Engineer: The target is a MerR HTH family regulatory protein from Bacteroidota, possibly just one domain of it: METEQWITVVECSRHYQIEVSFLEELGEYGLIEVVVQEEVRGLEIGQLARLEKLIRLHDDLNINIEGLDAVMHLIQKLEDVQNELSHLKNRLRLYEH

The starting binder is a nanobody: QVQLQESGGGLVQAGGSLRLSCAVSGSISVIISMDWYRQAPGKQRELVASLFVGGFTRYADSVKGRFTITRDNAKNTVYLQMNSLKPEDTAVYYCHAWVQLDSSGSPLEDYWGQGTQVTVSS

Here is the predicted structure of the unmutated complex.
């Protein structure tokens, strides 16, 4: 079993200068996954990029937690469409004279 | 053992540019963020810029729009591009990193470089 890298909620709160309550709310809304190991709550390191986007949206654009879910979904859809477009453009270039 | 090695400091005229580099080496599980601090004579060390593992950046108000922090993940190296330099930017610049040495929720530990002098003349 491979050990997953993770950071505690307390360390994450200190490092990003955000309230623990905000992290807990994000977990409750399913925007991030908060896990419990040995009675300590934390996040896998792989979730930090997602957390950073949520922090930016919340702090910089004043988007409440309910809005964050909708924005993150739309961002993912946009990225999927952009990736598909790039892929199709590359295929077209292979057949161009 | 984690080591940070800065380079790129020096003397530059006001309005000029410099690019600082900081290479991180040693046994590290993950780098959570890399930062630049500076300390001018007679002042406390202050945060200049941070780059978090997920790509998020933060800057001191005094350098926003003039300084840009970036990284090369393949080399574990962070850069600070300093444009439109002013005499008040004169300081020793320190590279700093928050790292996790072990997996599984280890506390973050911090490491400092030895500093590189940046001097901006009129």
């Amino acid at each position: 079993m491979e050990t997953e890298q993770w950071i505690t909620v307390v360390e994450c709160s200190r490092h990003y200068q955000i309230e623990v309550s905000f992290l807990e709310e994000l977990g409750e809304y399913g925007l991030i996954e908060v896990v419990v190991q040995e009675e300590v709550r934390g996040l896998e390191i792989g979730q930090l990029a997602r957390l950073e986007k949520l922090i930016r949206l919340h702090d910089d654009l004043n988007i409440n937690i309910e809005g964050l879910d909708a924005v993150m979904h739309l961002i993912q859809k946009l990225e999927d469409v952009q990736n598909e477009l790039s892929h199709l453009k590359n295929r077209l270039r292979l057949y161009e004279h | 053992q984690v080591q940070l090695q800065e380079s790129g400091g020096g003397l530059v005229q006001a309005g000029g540019s410099l690019r600082l580099s900081c290479a991180v080496s040693g046994s590290i599980s993950v780098i959570i963020s890399m930062d630049w601090y500076r300390q001018a004579p007679g002042k406390q060390r202050e945060l200049v810029a941070s780059l978090f593992v997920g790509g998020f950046t933060r800057y001191a108000d005094s350098v926003k729009g003039r300084f840009t922090i970036t990284r090369d993940n393949a080399k574990n190296t962070v850069y600070l591009q300093m444009n439109s330099l002013k005499p008040e930017d004169t300081a020793v610049y320190y590279c700093h990193a928050w790292v996790q040495l072990d997996s599984s929720g280890s506390p973050l530990e911090d490491y400092w470089g030895q500093g590189t002098q940046v001097t901006v003349s009129s």

How does it sit?

Analyst: The structures and outcomes here are all computed, not measured, and numbering runs sequentially along each chain. CDR1 touches target Q5 and H15. CDR2 lies against H15, Y16 and the helix bearing L48, E52 and R56, while CDR3 runs along the W6–I7 strand and reaches R14 and H15.

Engineer: Taking swaps in the binder one variant at a time, is predicted binding tighter or looser after W98M?

Analyst: Looser. In CDR3, W98 packs against target R14 and H15, and with methionine no reliable pose emerges. A flexible chain probably cannot replace that broad ring.

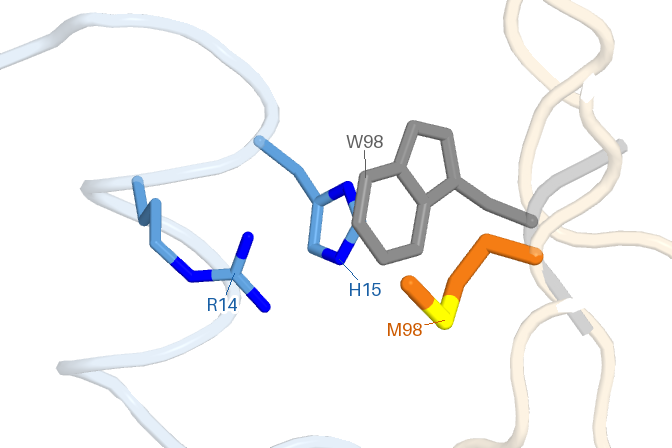
W98M near target R14 and H15, with the old side chain gray, the new one orange and target residues blue. Dashes in these pictures mark polar contacts in a single prediction; the text counts only contacts that most of the models share.

Engineer: Quick check on D102G: gain, loss, or wash?

Analyst: A predicted gain, so this becomes the parent sequence. The CDR3 aspartate has no consistent contact, glycine only grazes target Q5, and binder S29 loses its hydrogen bond to Q5. Those contacts don't explain the improvement.

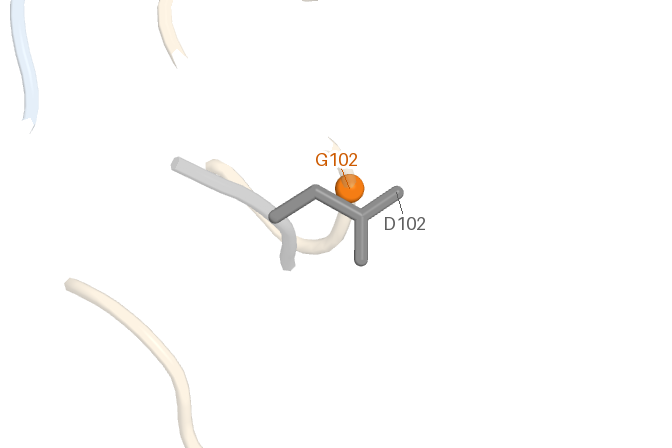
D102G, with no target residue close enough to draw.

Engineer: Is V30S with F56K a stronger or weaker binder than the parent sequence?

Analyst: A far weaker one, as modelled, with no dependable pose. V30 in CDR1 rests on target Q5, while F56 in CDR2 covers Y16, E52 and I55 and bonds to E52 through its backbone. Losing nonpolar packing is a plausible cause, but neither swap is isolated.

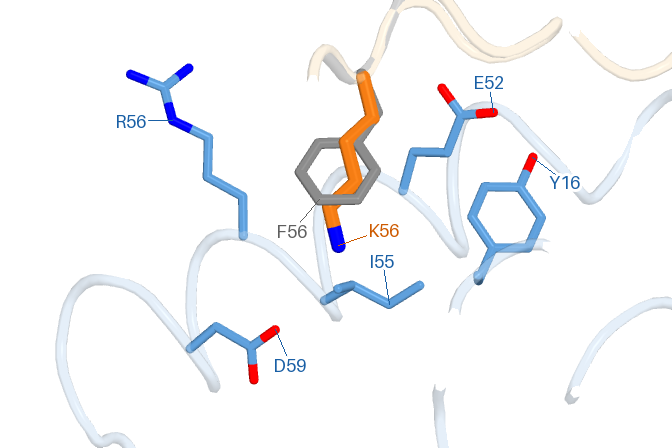
F56K overlaid on the parent's pose, near target Y16, E52, I55, R56 and D59.

Engineer: Does G54P leave the target bound more firmly?

Analyst: No, far less firmly in the prediction, and the complex has no trustworthy arrangement. The G54 backbone in CDR2 hydrogen-bonds to target E52. Proline lacks an amide hydrogen and restricts the turn, either of which could break that grip.

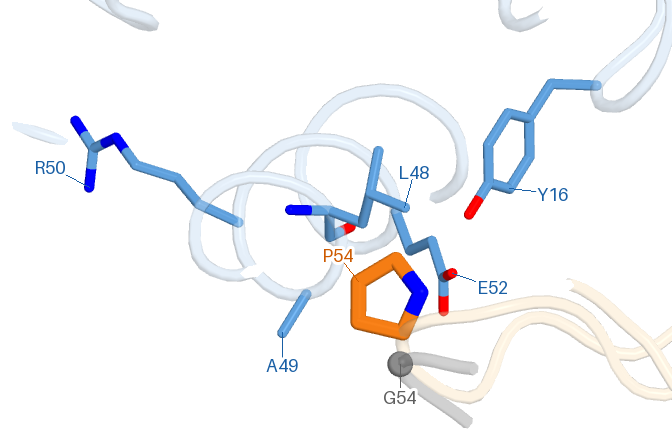
G54P overlaid on the parent's pose, near target L48, A49 and E52.

Engineer: After G55A, does binding go down?

Analyst: Yes, predicted binding drops sharply. G55 also bonds to target E52 through its backbone, and the alanine variant finds no convincing pose. That contact alone doesn't explain why a methyl group costs so much.

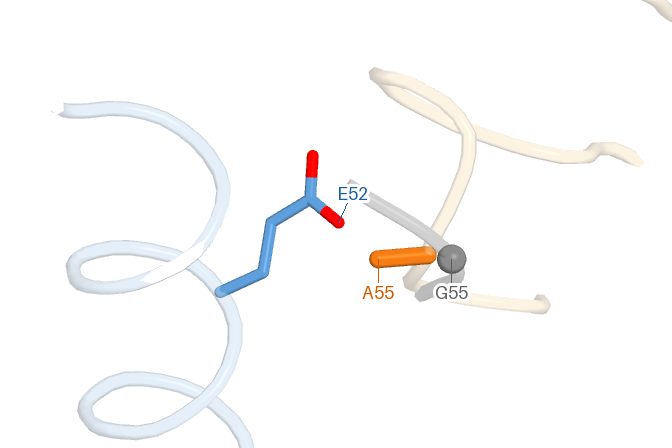
G55A overlaid on the parent's pose, beside target E52.

Engineer: Tighter or looser with F52E?

Analyst: Neither, really, by prediction, so the parent sequence stays. Binder F52 in CDR2 packs on target H15 and Y16. Glutamate touches both and hydrogen-bonds to H15, but presses against the like-charged target E52. Binder S104 gains a bond to W6, while F56 leaves I55 and R58 loses its bond to the Y16 backbone. The changes may simply cancel.

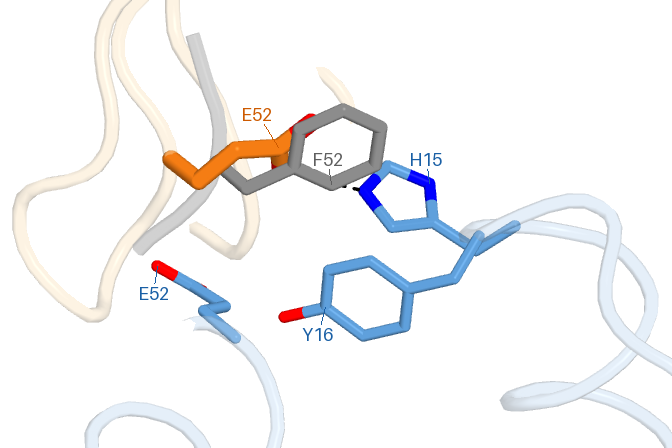
F52E among target H15, Y16 and E52.

Engineer: V53I together with S106G: gain, loss, or wash?

Analyst: A computed gain, and both carry forward. In CDR2, isoleucine packs on target L48 as valine does, with more nonpolar surface. In CDR3, S106 has no steady partner and glycine just brushes Q5. The pose shifts: binder W98 reaches I7, while V30, Q100 and S104 lose contacts with target Q5, W6 and E4, respectively. Neither swap can take sole credit.

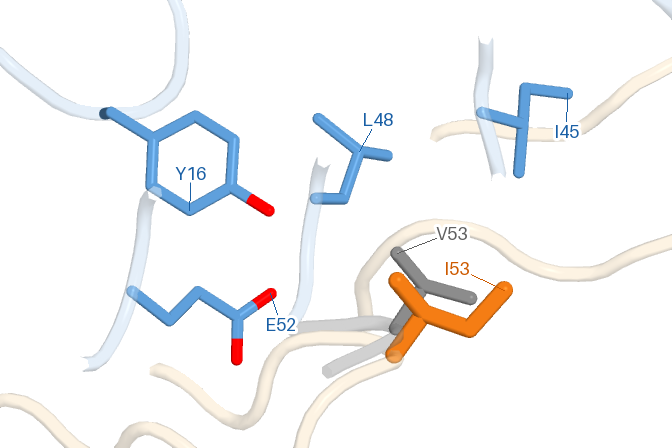
V53I near target Y16, I45, L48 and E52.

Engineer: Which describes the F52Q variant, stronger or weaker?

Analyst: Weaker, as predicted. Glutamine hydrogen-bonds to target H15 and touches E52, but gives up the ring's packing on H15 and Y16. The binder shifts, gaining contacts through S29, I32 and Q100, while G55 loses its E52 bond and F56 leaves Y16 and I55. Since glutamate is tolerated, the loosened CDR2 seems a likelier cause than polarity itself.

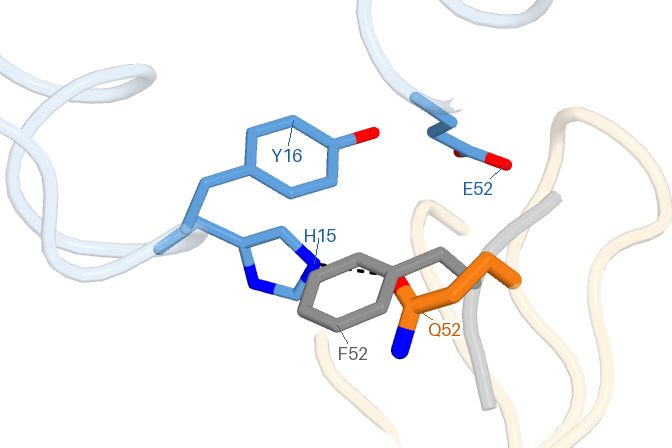
F52Q beside target H15, Y16 and E52.

Engineer: Is the target held more firmly with R58F?

Analyst: No, much less firmly in the model, with no credible pose. In this parent sequence, R58 in CDR2 hydrogen-bonds to the target's Y16 backbone and forms a salt bridge with D59. A phenyl ring can do neither, which probably accounts for the loss.

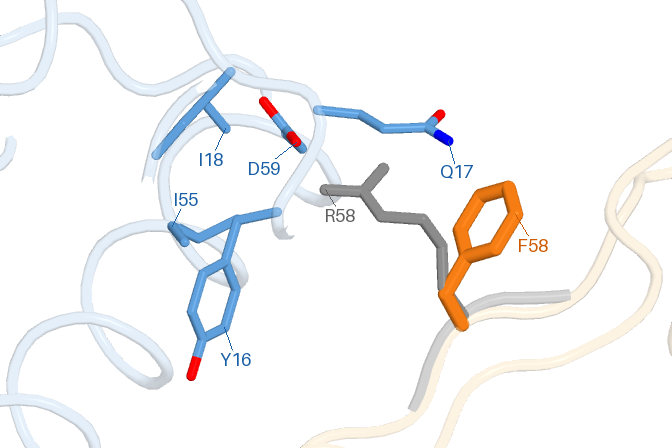
R58F overlaid on the parent's pose, near target Y16, Q17, I55 and D59.

Engineer: Does binding fall after I32F?

Analyst: No, it is predicted to rise, and F32 joins the parent sequence. This CDR1 isoleucine touches target I45, whereas phenylalanine spans I7, H15, Y16 and L48, apparently filling a largely nonpolar patch. As the pose adjusts, binder V30 meets Q5 and I45, and Q100 bonds to the W6 backbone. The gain comes despite F52 leaving H15, F56 leaving Y16 and R58 losing its salt bridge.

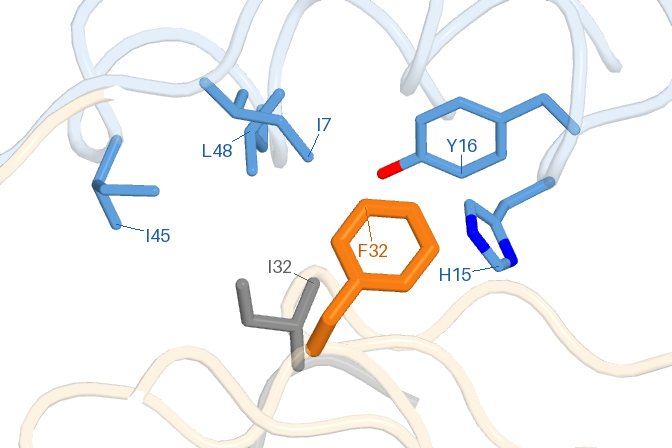
I32F among target I7, H15, Y16, I45 and L48.

Engineer: Tighter or looser after G55H?

Analyst: Far looser, computationally. The glycine's backbone bond to target E52 gives way to no reliable pose at all. As with alanine, the turn may accommodate this side chain poorly, though the contacts don't show why.

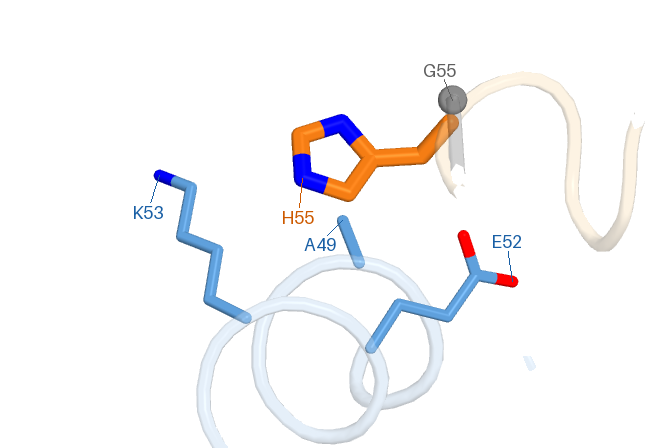
G55H overlaid on the parent's pose, near target A49, E52 and K53.

Engineer: And F52G with S104I: gain, loss, or wash?

Analyst: A large predicted loss, with the binder's placement uncertain. Glycine removes the ring resting on target Y16. In CDR3, S104 touches Q5 and hydrogen-bonds to W6, including its backbone, and isoleucine has no hydroxyl to offer. Either swap could be responsible.

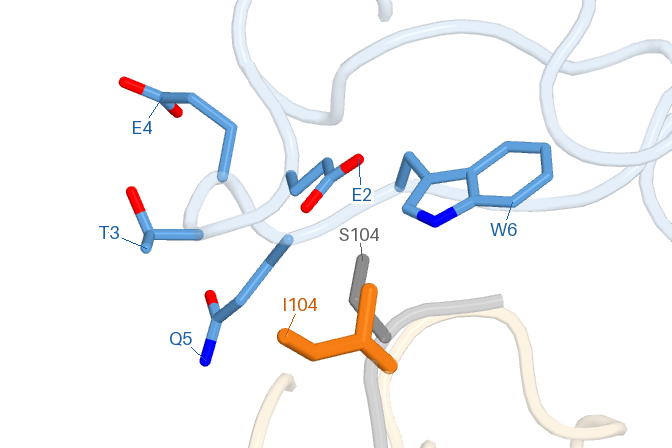
S104I near target E4, Q5 and W6.

Engineer: Does F52I with G102T make a stronger or weaker binder?

Analyst: A much weaker one, by prediction. Isoleucine keeps the packing on target Y16 and adds E52, while neither residue at 102 has a steady contact. Binder S29 gains a backbone bond to Q5, but S104 loses its Q5 packing and its bond to the W6 backbone. CDR3 may be disturbed, though the swaps can't be separated.

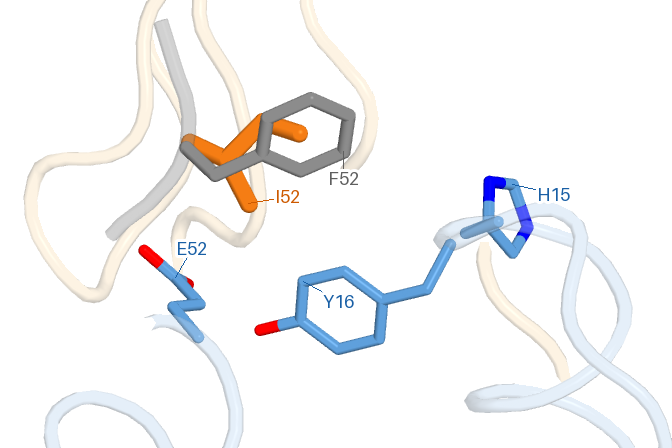
F52I near target H15, Y16 and E52.

Engineer: Does Q100L give a firmer hold?

Analyst: Yes, firmer as modelled, and it carries forward. In CDR3, glutamine hydrogen-bonds to target Q5 and the W6 backbone, whereas leucine packs on Q5 and I45. Binder S104 loses its Q5 packing and W6 backbone bond, but G105 pairs backbones with T8, the L108 backbone bonds to E11, and R58 regains D59. Nonpolar contact with I45 plausibly helps the loop settle along the strand.

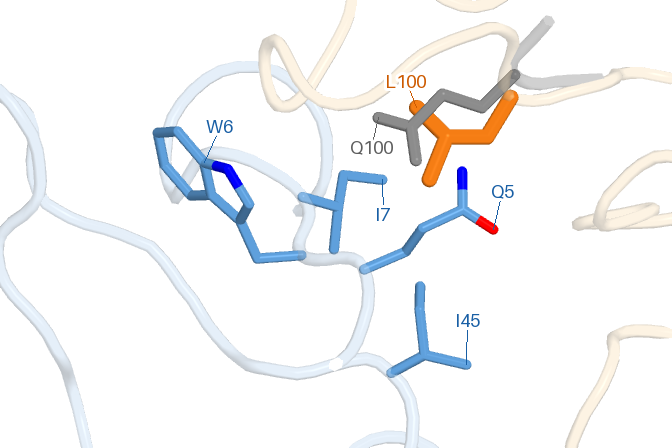
Q100L near target Q5, W6, I7 and I45.

Engineer: Does binding go down with G55S?

Analyst: No, it stays level in the prediction, and the parent sequence keeps glycine. Serine preserves the backbone bond to target E52. Size alone therefore can't explain alanine's result; serine's hydroxyl or the changed parent sequence may matter.

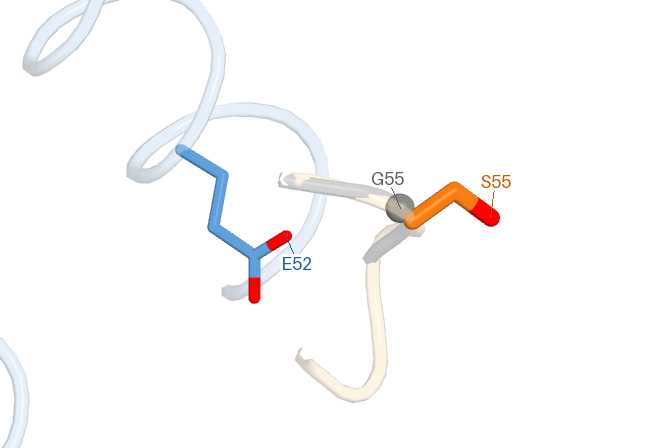
G55S beside target E52.

Engineer: Tighter or looser for G54Y?

Analyst: Neither, as computed, so it isn't kept. Tyrosine retains the backbone bond to target E52 and adds packing on I45, L48 and A49, while binder F52 regains H15 and F56 regains Y16. The extra contact brings no clear benefit, but it suggests that proline's trouble lies in the backbone rather than bulk.

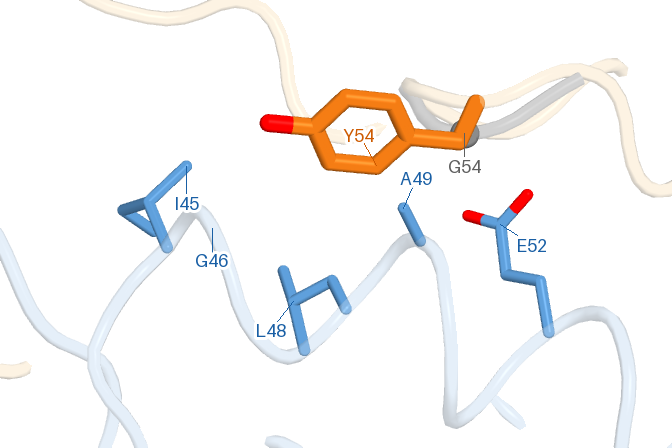
G54Y near target I45, L48, A49 and E52.

Engineer: F52W: gain, loss, or wash?

Analyst: A large predicted loss. Tryptophan keeps the contact with target Y16 and adds E52, and binder S29 bonds to Q5. However, F56 leaves I55, and R58 loses both the Y16 backbone and D59. The larger ring may push its CDR2 neighbours out of place.

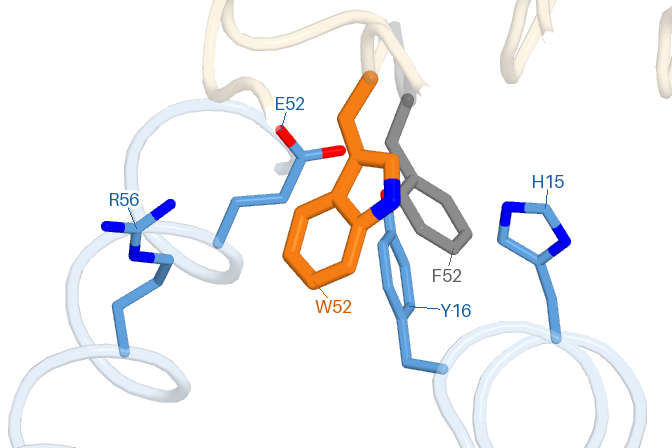
F52W near target H15, Y16, E52 and R56.

Engineer: Which design comes out best overall?

Analyst: The one carrying I32F, V53I, Q100L, D102G and S106G, which has a confidently modelled interface and is predicted to bind far better than the start: QVQLQESGGGLVQAGGSLRLSCAVSGSISVIFSMDWYRQAPGKQRELVASLFIGGFTRYADSVKGRFTITRDNAKNTVYLQMNSLKPEDTAVYYCHAWVLLGSSGGPLEDYWGQGTQVTVSS

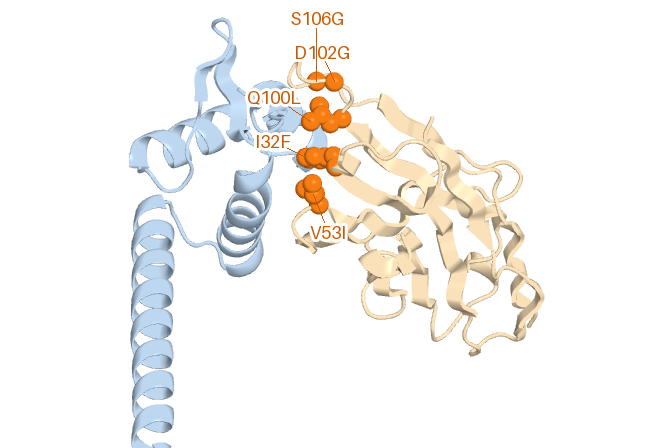
The final complex, with the target pale blue, the binder pale orange and side chains that differ from the start as orange spheres.

Engineer: So what does this target want from a binder?

Analyst: The predictions favor nonpolar cover for the target's I7, H15, Y16, I45 and L48: phenylalanine at binder position 32, tryptophan at 98, and aliphatic side chains at 30, 53, 100 and 108. Target E52 takes backbone hydrogen bonds from binder 54 to 56, with F56 lying across E52, I55 and R56. Arginine suits 58, facing D59 and the Y16 backbone. CDR3 follows the target's Q5–T8 stretch through backbone bonds, with glycine favored at 102.

At binder 52, phenylalanine is the safest choice: glutamate ties, while glutamine and tryptophan lose. Glycine suffices at 54 and 55, with tyrosine and serine tolerated there, respectively. The predictions argue against proline at 54, alanine or histidine at 55, phenylalanine at 58 and methionine at 98, and against any added bulk that displaces a neighbour's contacts.